Biochemist: The target is a DUF1330 domain-containing protein from the Bacteroidota/Chlorobiota group.

Target sequence: MKNYIITQFIFLNEGKEEDFLQYEEAVLPLLKNHNGLLRWRIRPDKENIIHPAGDEQPFEIHIVYFDSKDDFLAYKNDPERLKHTGLAESAVKKIILIESEGTNRNEK

Starting antibody Fv, heavy (HC) and light (LC) chains each numbered sequentially: VH: EVQLVESGGGLIQPGGSLRLSCVVSGFTISDYVMSWIRQAPGKGLEWVSVILFGDITYYADSVKGRFTISRDSSQNTLYLQMNSLRAEDTAVYYCARVSGSFDAWGQGTLVTVSS VL: DIQMTQSPSPLSASVGDRVTITCQASQDIKDNLNWYQQKPGKAPKLLIHDADKLQAGVPSRFSGSGSGTDFTFTISSLQPEDIATYYCQQWALSSFTFGGGTKVEIK

Predicted starting complex, target first:
């Protein structure tokens, strides 16, 4: 299993859903070039968020596995991804990003 | 409105040091790759340095080992520390925002290296 | 490093002429090529990104084409306000390289 995990809670500016989906269509396919795997891409319904810490709801939650932190940084700095920086900045209100490392612990 | 404002230029003797600053507004500096570009009087544009995500840095061969790019996200400021300055470092220094291209530039600050 | 060879330099033309500037990369850079205009005493301005994409607000008489190693920038009908120096620029992750520039003057 991959040893470096990125979890993102992605909040959008109002009305920017289509712009963000366009951004994702361009940059998510680049993950495979950097030993990245989009493990989960979750679009929560508001009625399924049981304990929000406020009024904000993430538009999407991503969990991405990389072989290493260096692979994650190589993805972030991919020239093809960087061409879309302006679209991402326009669409995204904020991201809560969690980086973690560790051994995968399966109980089976 | 996107703005980039360079400062810290001036007259310095060969072998001296200067630190350039670039204060940005209208965007958050940590959301972009940032770069320094210079232009000697009457000459073309020359890329100097870039700072990528994760603070990974690269330099033109002409400045490696002498110049250091850095940034302070809390002050929305990009820096260029220039050491061991030479006459050929005389130029207007621009900071620029990178989004696949240099899509926003400052007005530049003049560095003159002369005895 | 990737070398960028830009020609002609300088270039003189009449108002209304079609102006063509070429840029050649020392290795394949796909479409990772940008064009800038610089007027005297001013910072450069991005005109064309990704070889052929016009930046918002740039007049349609400006265009770009090419891929790989050979790139062309065209002004379809030169205007007096187009007197400037034009630069091509390539981007690789570890470096950026400008062409030598083409100063466009009115005859």
């Amino acid at each position: 299993m991959k040893n470096y995990i990125i979890t993102q809670f992605i909040f959008l500016n109002e009305g920017k859903e289509e712009d963000f989906l366009q951004y994702e269509e361009a940059v998510l396919p680049l993950l495979k070039n950097h030993n990245g795997l989009l493990r989960w891409r979750i679009r929560p319904d508001k009625e399924n968020i049981i304990h929000p810490a406020g009024d904000e709801q993430p538009f999407e939650i991503h969990i991405v596995y990389f072989d290493s932190k260096d692979d994650f940084l190589a993805y972030k700095n991919d020239p093809e991804r960087l061409k879309h920086t302006g679209l991402a900045e326009s669409a995204v209100k904020k991201i809560i990003l969690i980086e973690s490392e560790g051994t995968n612990r399966n109980e089976k | 409105e996107v703005q980039l404002v360079e400062s810290g230029g001036g007259l310095i003797q060969p072998g001296g040091s200067l630190r350039l600053s670039c204060v940005v507004s209208g965007f958050t500096i940590s959301d972009y790759v940032m770069s320094w570009i210079r232009q000697a009087p009457g000459k073309g544009l020359e890329w100097v340095s870039v700072i990528l995500f994760g603070d990974i840095t690269y330099y033109a061969d002409s400045v490696k080992g002498r110049f250091t790019i850095s940034r302070d996200s809390s002050q929305n400021t990009l820096y260029l520390q220039m050491n061991s300055l030479r006459a050929e470092d005389t130029a207007v220094y621009y900071c620029a925002r990178v989004s696949g291209s240099f899509d926003a530039w400052g007005q530049g600050t003049l560095v003159t290296v002369s005895s | 490093d990737i070398q960028m060879t830009q020609s002609p330099s300088p270039l003189s033309a009449s108002v209304g002429d079609r102006v063509t500037i070429t840029c050649q990369a020392s290795q394949d850079i796909k479409d990772n090529l940008n064009w800038y205009q610089q007027k005297p005493g001013k910072a450069p301005k991005l005109l064309i990104h990704d070889a052929d994409k016009l930046q918002a607000g740039v007049p349609s008489r400006f265009s770009g084409s090419g891929s790989g190693t050979d790139f062309t920038f065209t002004i379809s009908s030169l205007q007096p306000e187009d007197i400037a120096t034009y630069y091509c620029q390539q981007w690789a992750l570890s470096s950026f390289t400008f062409g030598g520039g083409t100063k466009v003057e009115i005859k």

Structural biologist: Every structure and binding effect here is computed, not measured.

Biochemist: HC L52 rests against target N77, and HC F53 against target K76, N77 and L82. Do L to Y at position 52 and F to E at position 53 disrupt association?

Structural biologist: Yes, predicted association is disrupted. Y52 reaches L82 and E53 forms a salt bridge with K76, but this apparently cannot replace the phenyl ring's packing. The starting sequence remains the working design.

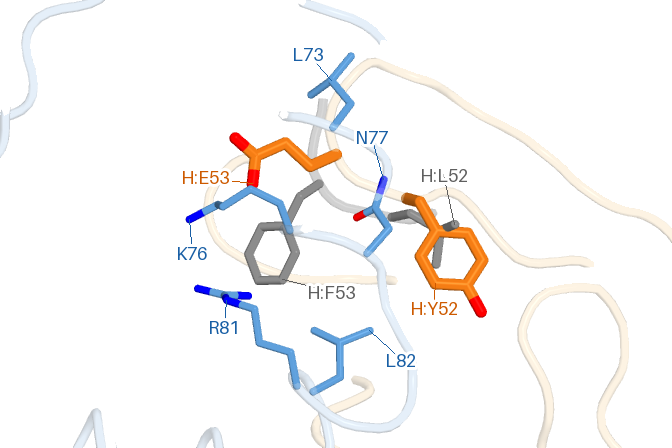
HC F53E and L52Y near target K76, N77 and L82, with old side chains gray, new ones orange and target residues blue. Dashes in these pictures mark polar contacts in a single prediction; a bond that most other predictions lack is treated as absent in the text.

Biochemist: HC D31 sits near target E89, a like charge, and HC S99 grazes target L82, K83 and T85. With D to N at position 31 and S to N at position 99, is the complex more or less stable?

Structural biologist: More stable, by prediction, so this becomes the working design. N31 removes the like charge, and N99 hydrogen-bonds to the target backbone at T85 and G86. HC G100 gains a backbone bond to L82, and HC T28 one to E89. Either substitution could be responsible.

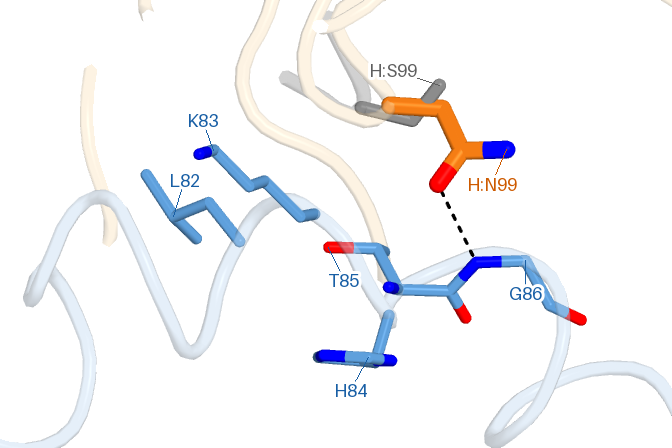
HC S99N near target T85 and G86.

Biochemist: HC N31 brushes target T85 and E89, and HC L52 meets target N77. Characterise N to Y at position 31 with L to Q at position 52.

Structural biologist: Predicted binding is impaired. Y31 lies against E89 and Q52 still meets N77, so the contacts don't explain the loss.

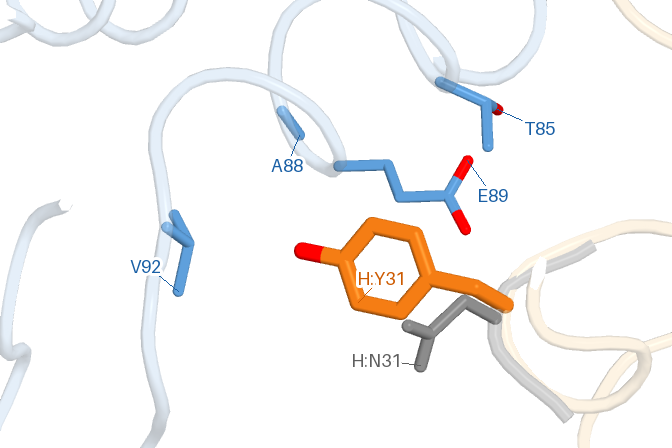
HC N31Y near target T85 and E89.

Biochemist: HC F27 skims target E89, while HC F53 covers target K76, N77 and L82. I claim F to K at position 27 with F to Q at position 53 makes a better binder. Agree?

Structural biologist: I disagree; predicted binding is far worse, and no reliable pose emerges. Losing the ring at 53 may again hurt, and F27 may support its own loop.

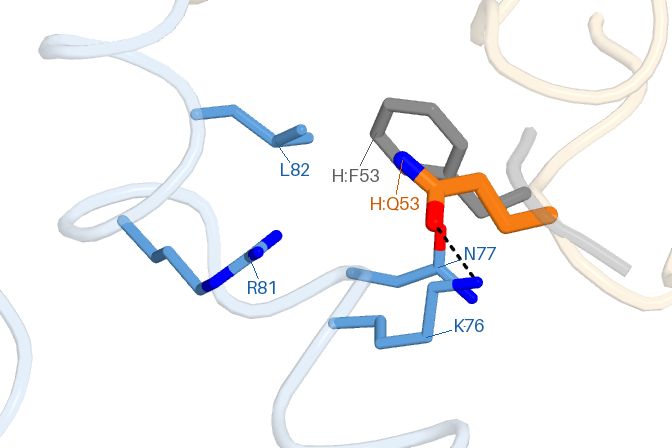
HC F53Q near target K76, N77 and L82.

Biochemist: HC Y32 lies along target T85, G86 and E89, hydrogen-bonding to E89. Would Y to W at position 32, with F to V at the peripheral HC position 27, alter binding?

Structural biologist: Yes, this mutant is expected to bind more weakly. W32 keeps the packing and V27 still skims E89, but E89 loses its hydrogen bonds from HC 32 and 28, a possible cause.

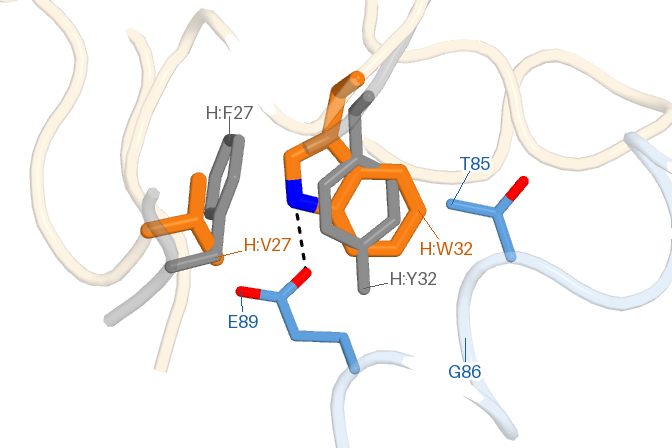
HC Y32W and F27V near target T85, G86 and E89.

Biochemist: LC N32 hydrogen-bonds to target K83, and HC Y32 to target E89. True or false: with Y to D at HC position 32 and N to Y at LC position 32, binding falls below the working design's.

Structural biologist: True, as modelled. LC Y32 packs against P79, E80 and K83 and bonds to E80, while HC R97 pairs with E89. But HC D32 has no lasting contact, and neighbouring contacts loosen, suggesting the lost ring matters.

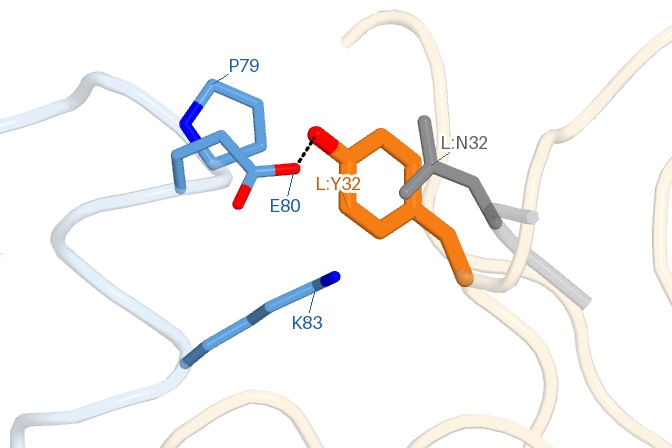
LC N32Y near target P79, E80 and K83.

Biochemist: HC I56 touches target L73, and HC G100 bonds backbone to backbone with target L82. Do I to L at position 56 and G to F at position 100 disrupt association?

Structural biologist: Yes, severely in the prediction, which finds no dependable pose. I suspect the close backbone approach at 100 leaves little room for a ring.

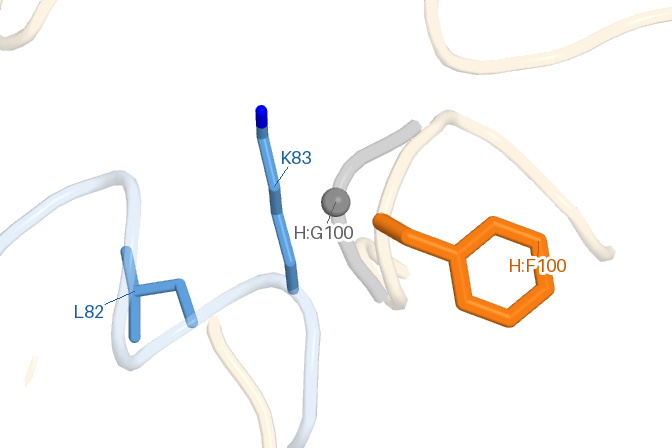
HC G100F near target L82 and K83.

Biochemist: LC D50 forms a salt bridge with target K83, and LC L93 touches target P79. How stable is the complex with D to F at position 50 and L to S at position 93?

Structural biologist: It is computed to be far less stable. F50 touches K83 but cannot pair with its charge, S93 loses contact, and the pose shifts. Losing the charge pair plausibly contributes.

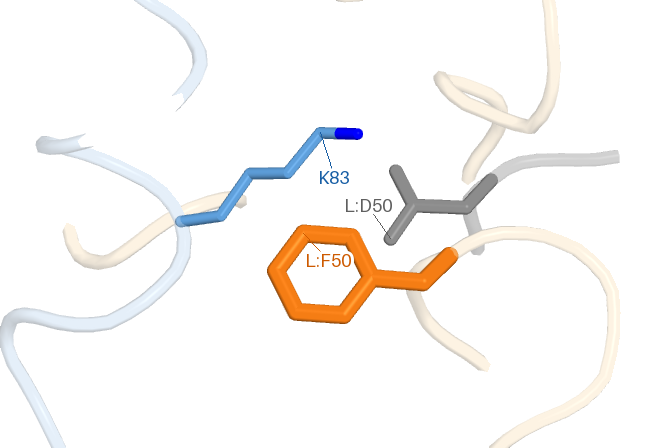
LC D50F near target K83.

Biochemist: LC N32 bonds to target K83, and LC L93 meets target P79. What follows from N to S at position 32 with L to G at position 93?

Structural biologist: Predicted binding is about unchanged, and the working design stays. S32 keeps the K83 bond, while G93 and LC W91 lose P79. The leucine seems dispensable here.

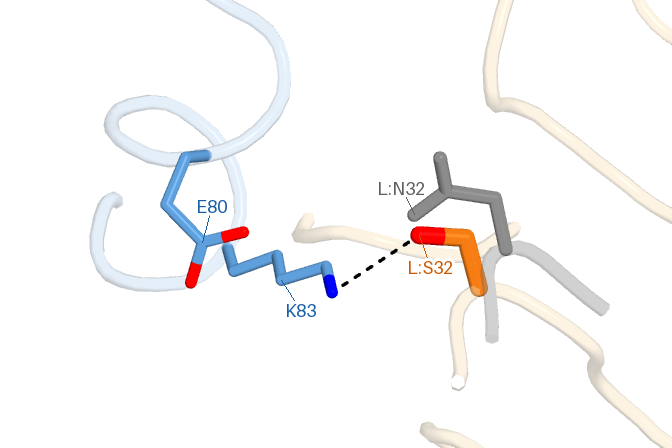
LC N32S near target E80 and K83.

Biochemist: HC N31 only grazes target T85 and E89, and LC L93 touches target P79. Suppose I claim N to H at HC position 31 with L to P at LC position 93 binds better?

Structural biologist: The prediction agrees, and both join the working design. H31 packs against E89 and hydrogen-bonds to it, while HC Y32 and T28 give up their bonds there. P93 keeps the P79 contact and may stiffen its loop. Their contributions aren't separable.

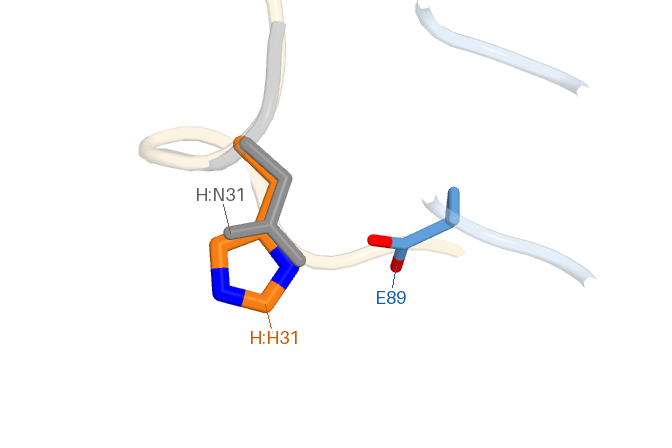
HC N31H near target E89.

Biochemist: LC D31 pairs with target K83 but sits near target E80, and LC L33 has no lasting target contact. Would D to N at position 31 and L to F at position 33 change binding?

Structural biologist: Yes, it is predicted to strengthen, and both are kept. N31 hydrogen-bonds to K83, probably without the repulsion from E80. F33 stays off the target, so any effect would be indirect. LC P93 now also reaches L82.

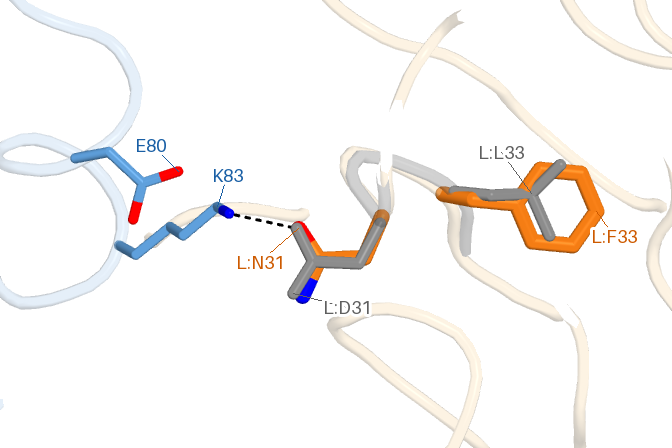
LC D31N and L33F near target E80 and K83.

Biochemist: HC F27 skims target E89, and HC L52 meets target N77. True or false: F to H at position 27 with L to H at position 52 binds less well.

Structural biologist: True, far less well by prediction. Both histidines keep those contacts, and LC P93 loses L82. That hardly explains so large a drop; the hydrophobic originals may help shape their loops.

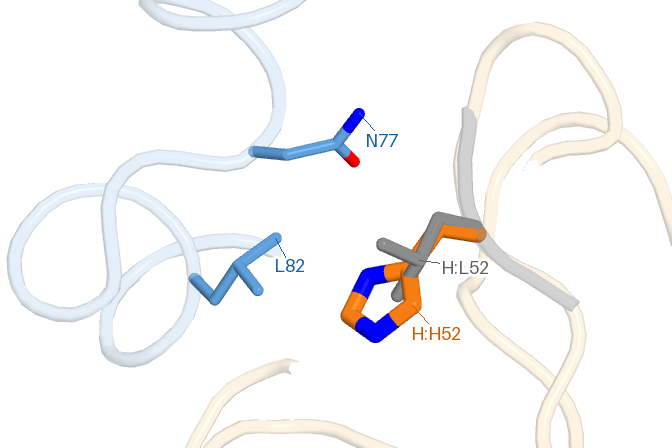
HC L52H near target N77 and L82.

Biochemist: LC D50 now simply rests against target K83, and LC P93 against target P79 and L82. Is association disrupted by D to R at position 50 with P to T at position 93?

Structural biologist: Yes, predicted association suffers badly, with no trustworthy pose. Arginine would put a positive charge beside K83, a likely penalty.

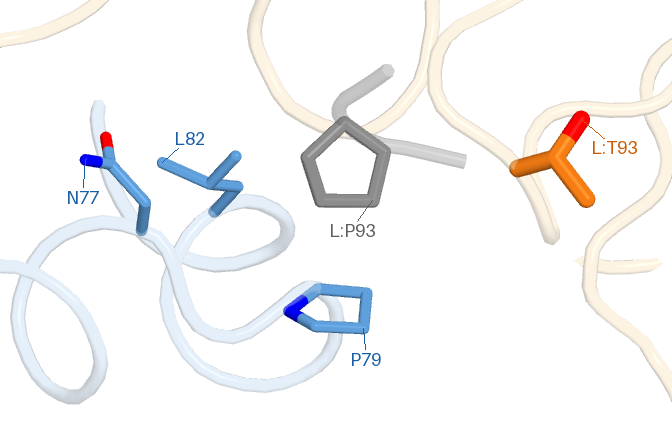
LC P93T, laid onto the working design's pose, near target N77, P79 and L82.

Biochemist: HC H31 bonds to target E89, and HC G100 to the backbone of target L82. Is the complex more or less stable with H to T at position 31 and G to W at position 100?

Structural biologist: Far less stable, as modelled. T31 merely brushes T85, though HC Y32 regains its E89 bond. W100 touches K83, but the backbone bonds to L82 and, from HC N99, to T85 disappear. Bulk probably pushes this loop away.

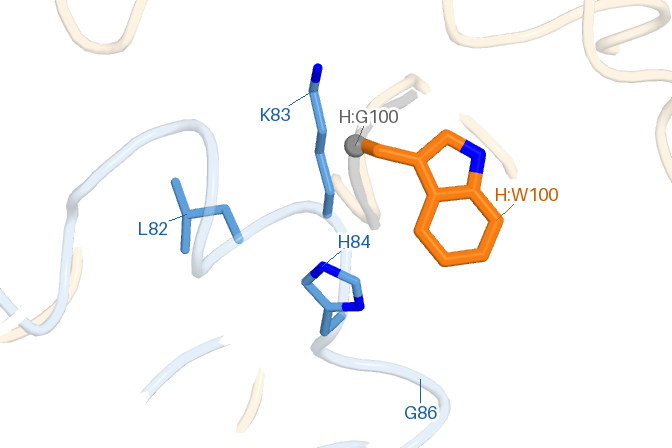
HC G100W near target L82 and K83.

Biochemist: LC N32 and D50 both contact target K83. How would you characterise N to W at position 32 with D to T at position 50?

Structural biologist: Binding is predicted to be impaired. W32 turns to P79 and E80, bonding to E80, while T50 hardly reaches K83. The new contacts seem a poor trade for holding the lysine.

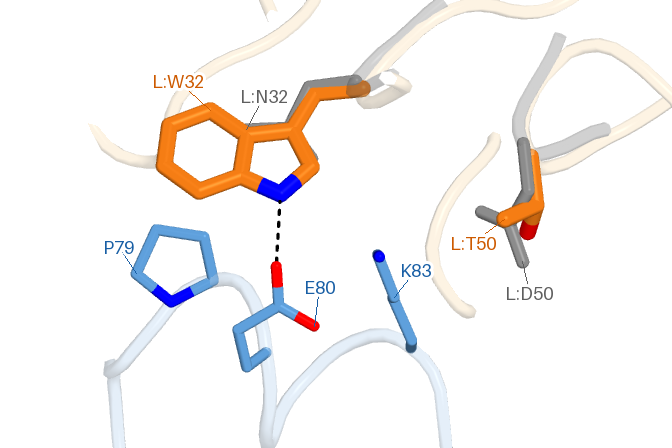
LC N32W and D50T near target P79, E80 and K83.

Biochemist: HC H31 bonds to target E89, and HC N99 to the backbone of target T85 and G86. H to F at position 31 with N to S at position 99 makes a better binder: agree or disagree?

Structural biologist: Disagree; the prediction is worse. F31 touches E89 but cannot hydrogen-bond, although HC Y32 does again. S99 makes only glancing contacts, and HC G100 loses its L82 bond. Serine is probably too short.

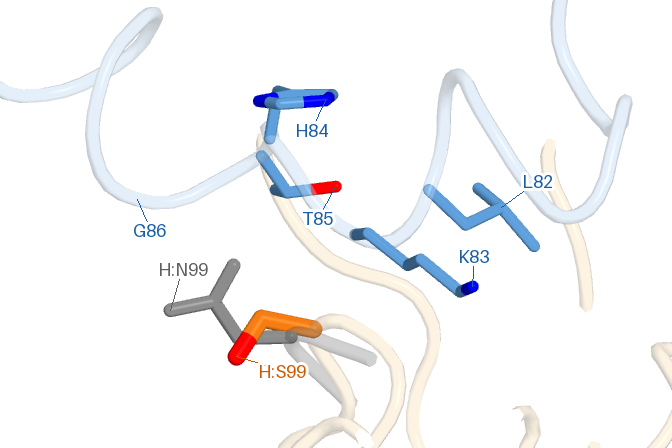
HC N99S near target L82, T85 and G86.

Biochemist: HC T28 grazes target E89, and HC N99 holds the target backbone. Would T to G at position 28 with N to D at position 99 bind any differently?

Structural biologist: Essentially no differently in the prediction, so neither is kept. G28 still grazes E89, and D99 preserves the bonds to T85 and G86, presumably because it shares asparagine's reach.

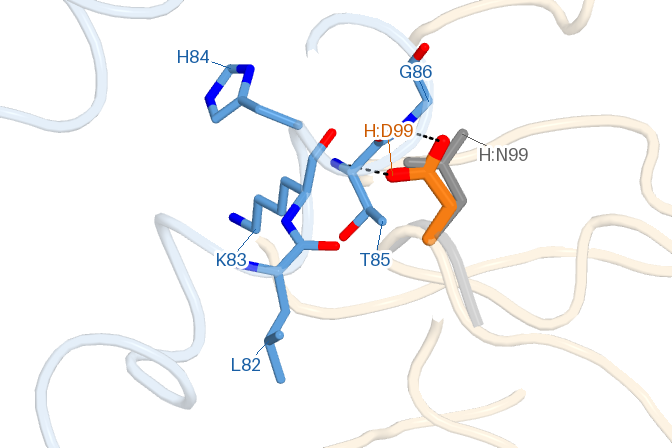
HC N99D near target T85 and G86.

Biochemist: HC Y32 covers target T85, G86 and E89, and LC D50 touches target K83. True or false: Y to V at HC position 32 with D to Q at LC position 50 weakens binding.

Structural biologist: True, greatly so by prediction, and no convincing pose remains. Losing both the ring and the charge beside K83 may undermine two parts of the interface.

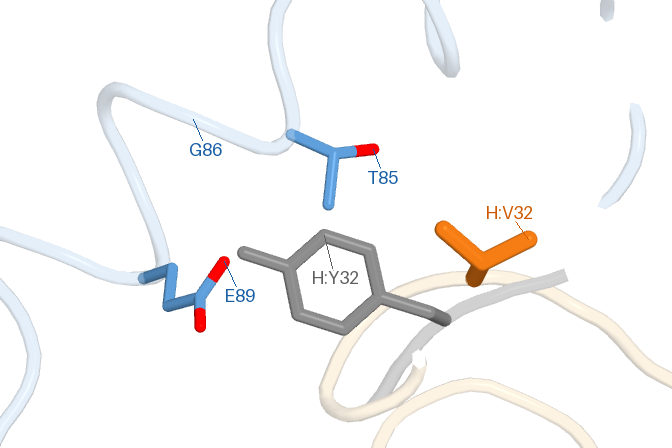
HC Y32V near target T85, G86 and E89.

Biochemist: Which design is best overall?

Structural biologist: The working design carrying HC D31H and S99N with LC D31N, L33F and L93P. It is predicted to bind far better than the start, with a confidently modelled interface.

Final sequence: VH: EVQLVESGGGLIQPGGSLRLSCVVSGFTISHYVMSWIRQAPGKGLEWVSVILFGDITYYADSVKGRFTISRDSSQNTLYLQMNSLRAEDTAVYYCARVNGSFDAWGQGTLVTVSS VL: DIQMTQSPSPLSASVGDRVTITCQASQDIKNNFNWYQQKPGKAPKLLIHDADKLQAGVPSRFSGSGSGTDFTFTISSLQPEDIATYYCQQWAPSSFTFGGGTKVEIK

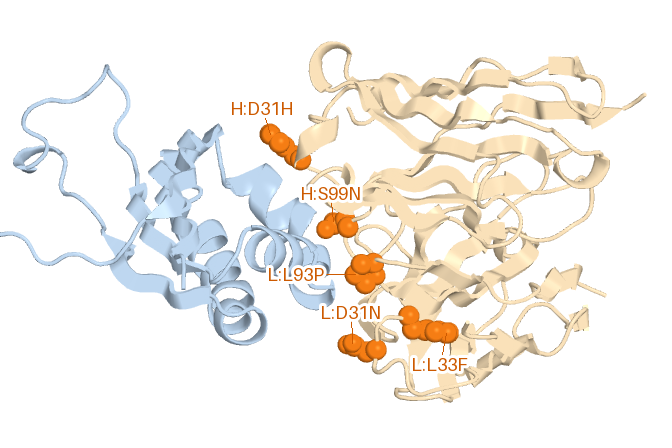
The final complex, with the target pale blue, the binder pale orange and side chains that differ from the start as orange spheres.

Biochemist: What does this target want from a binder?

Structural biologist: The predictions favor hydrophobic packing across the target's helical L73, N77, P79 and L82, supplied by HC V33, L52, F53 and I56 and LC W91 and P93. Target K83 suits compact polar partners at LC 31 and 32, plus aspartate at LC 50. Around target E89, they favor histidine at HC 31 and tyrosine at HC 32. The target backbone from L82 to G86 suits asparagine or aspartate at HC 99 and glycine at HC 100.

They disfavor bulk at HC 100, large rings at LC 32, and replacing HC F27, Y32, L52, F53 or LC D50. Acids beside target E80 or E89 also look unhelpful. Because substitutions come in pairs, each single-position preference remains an inference.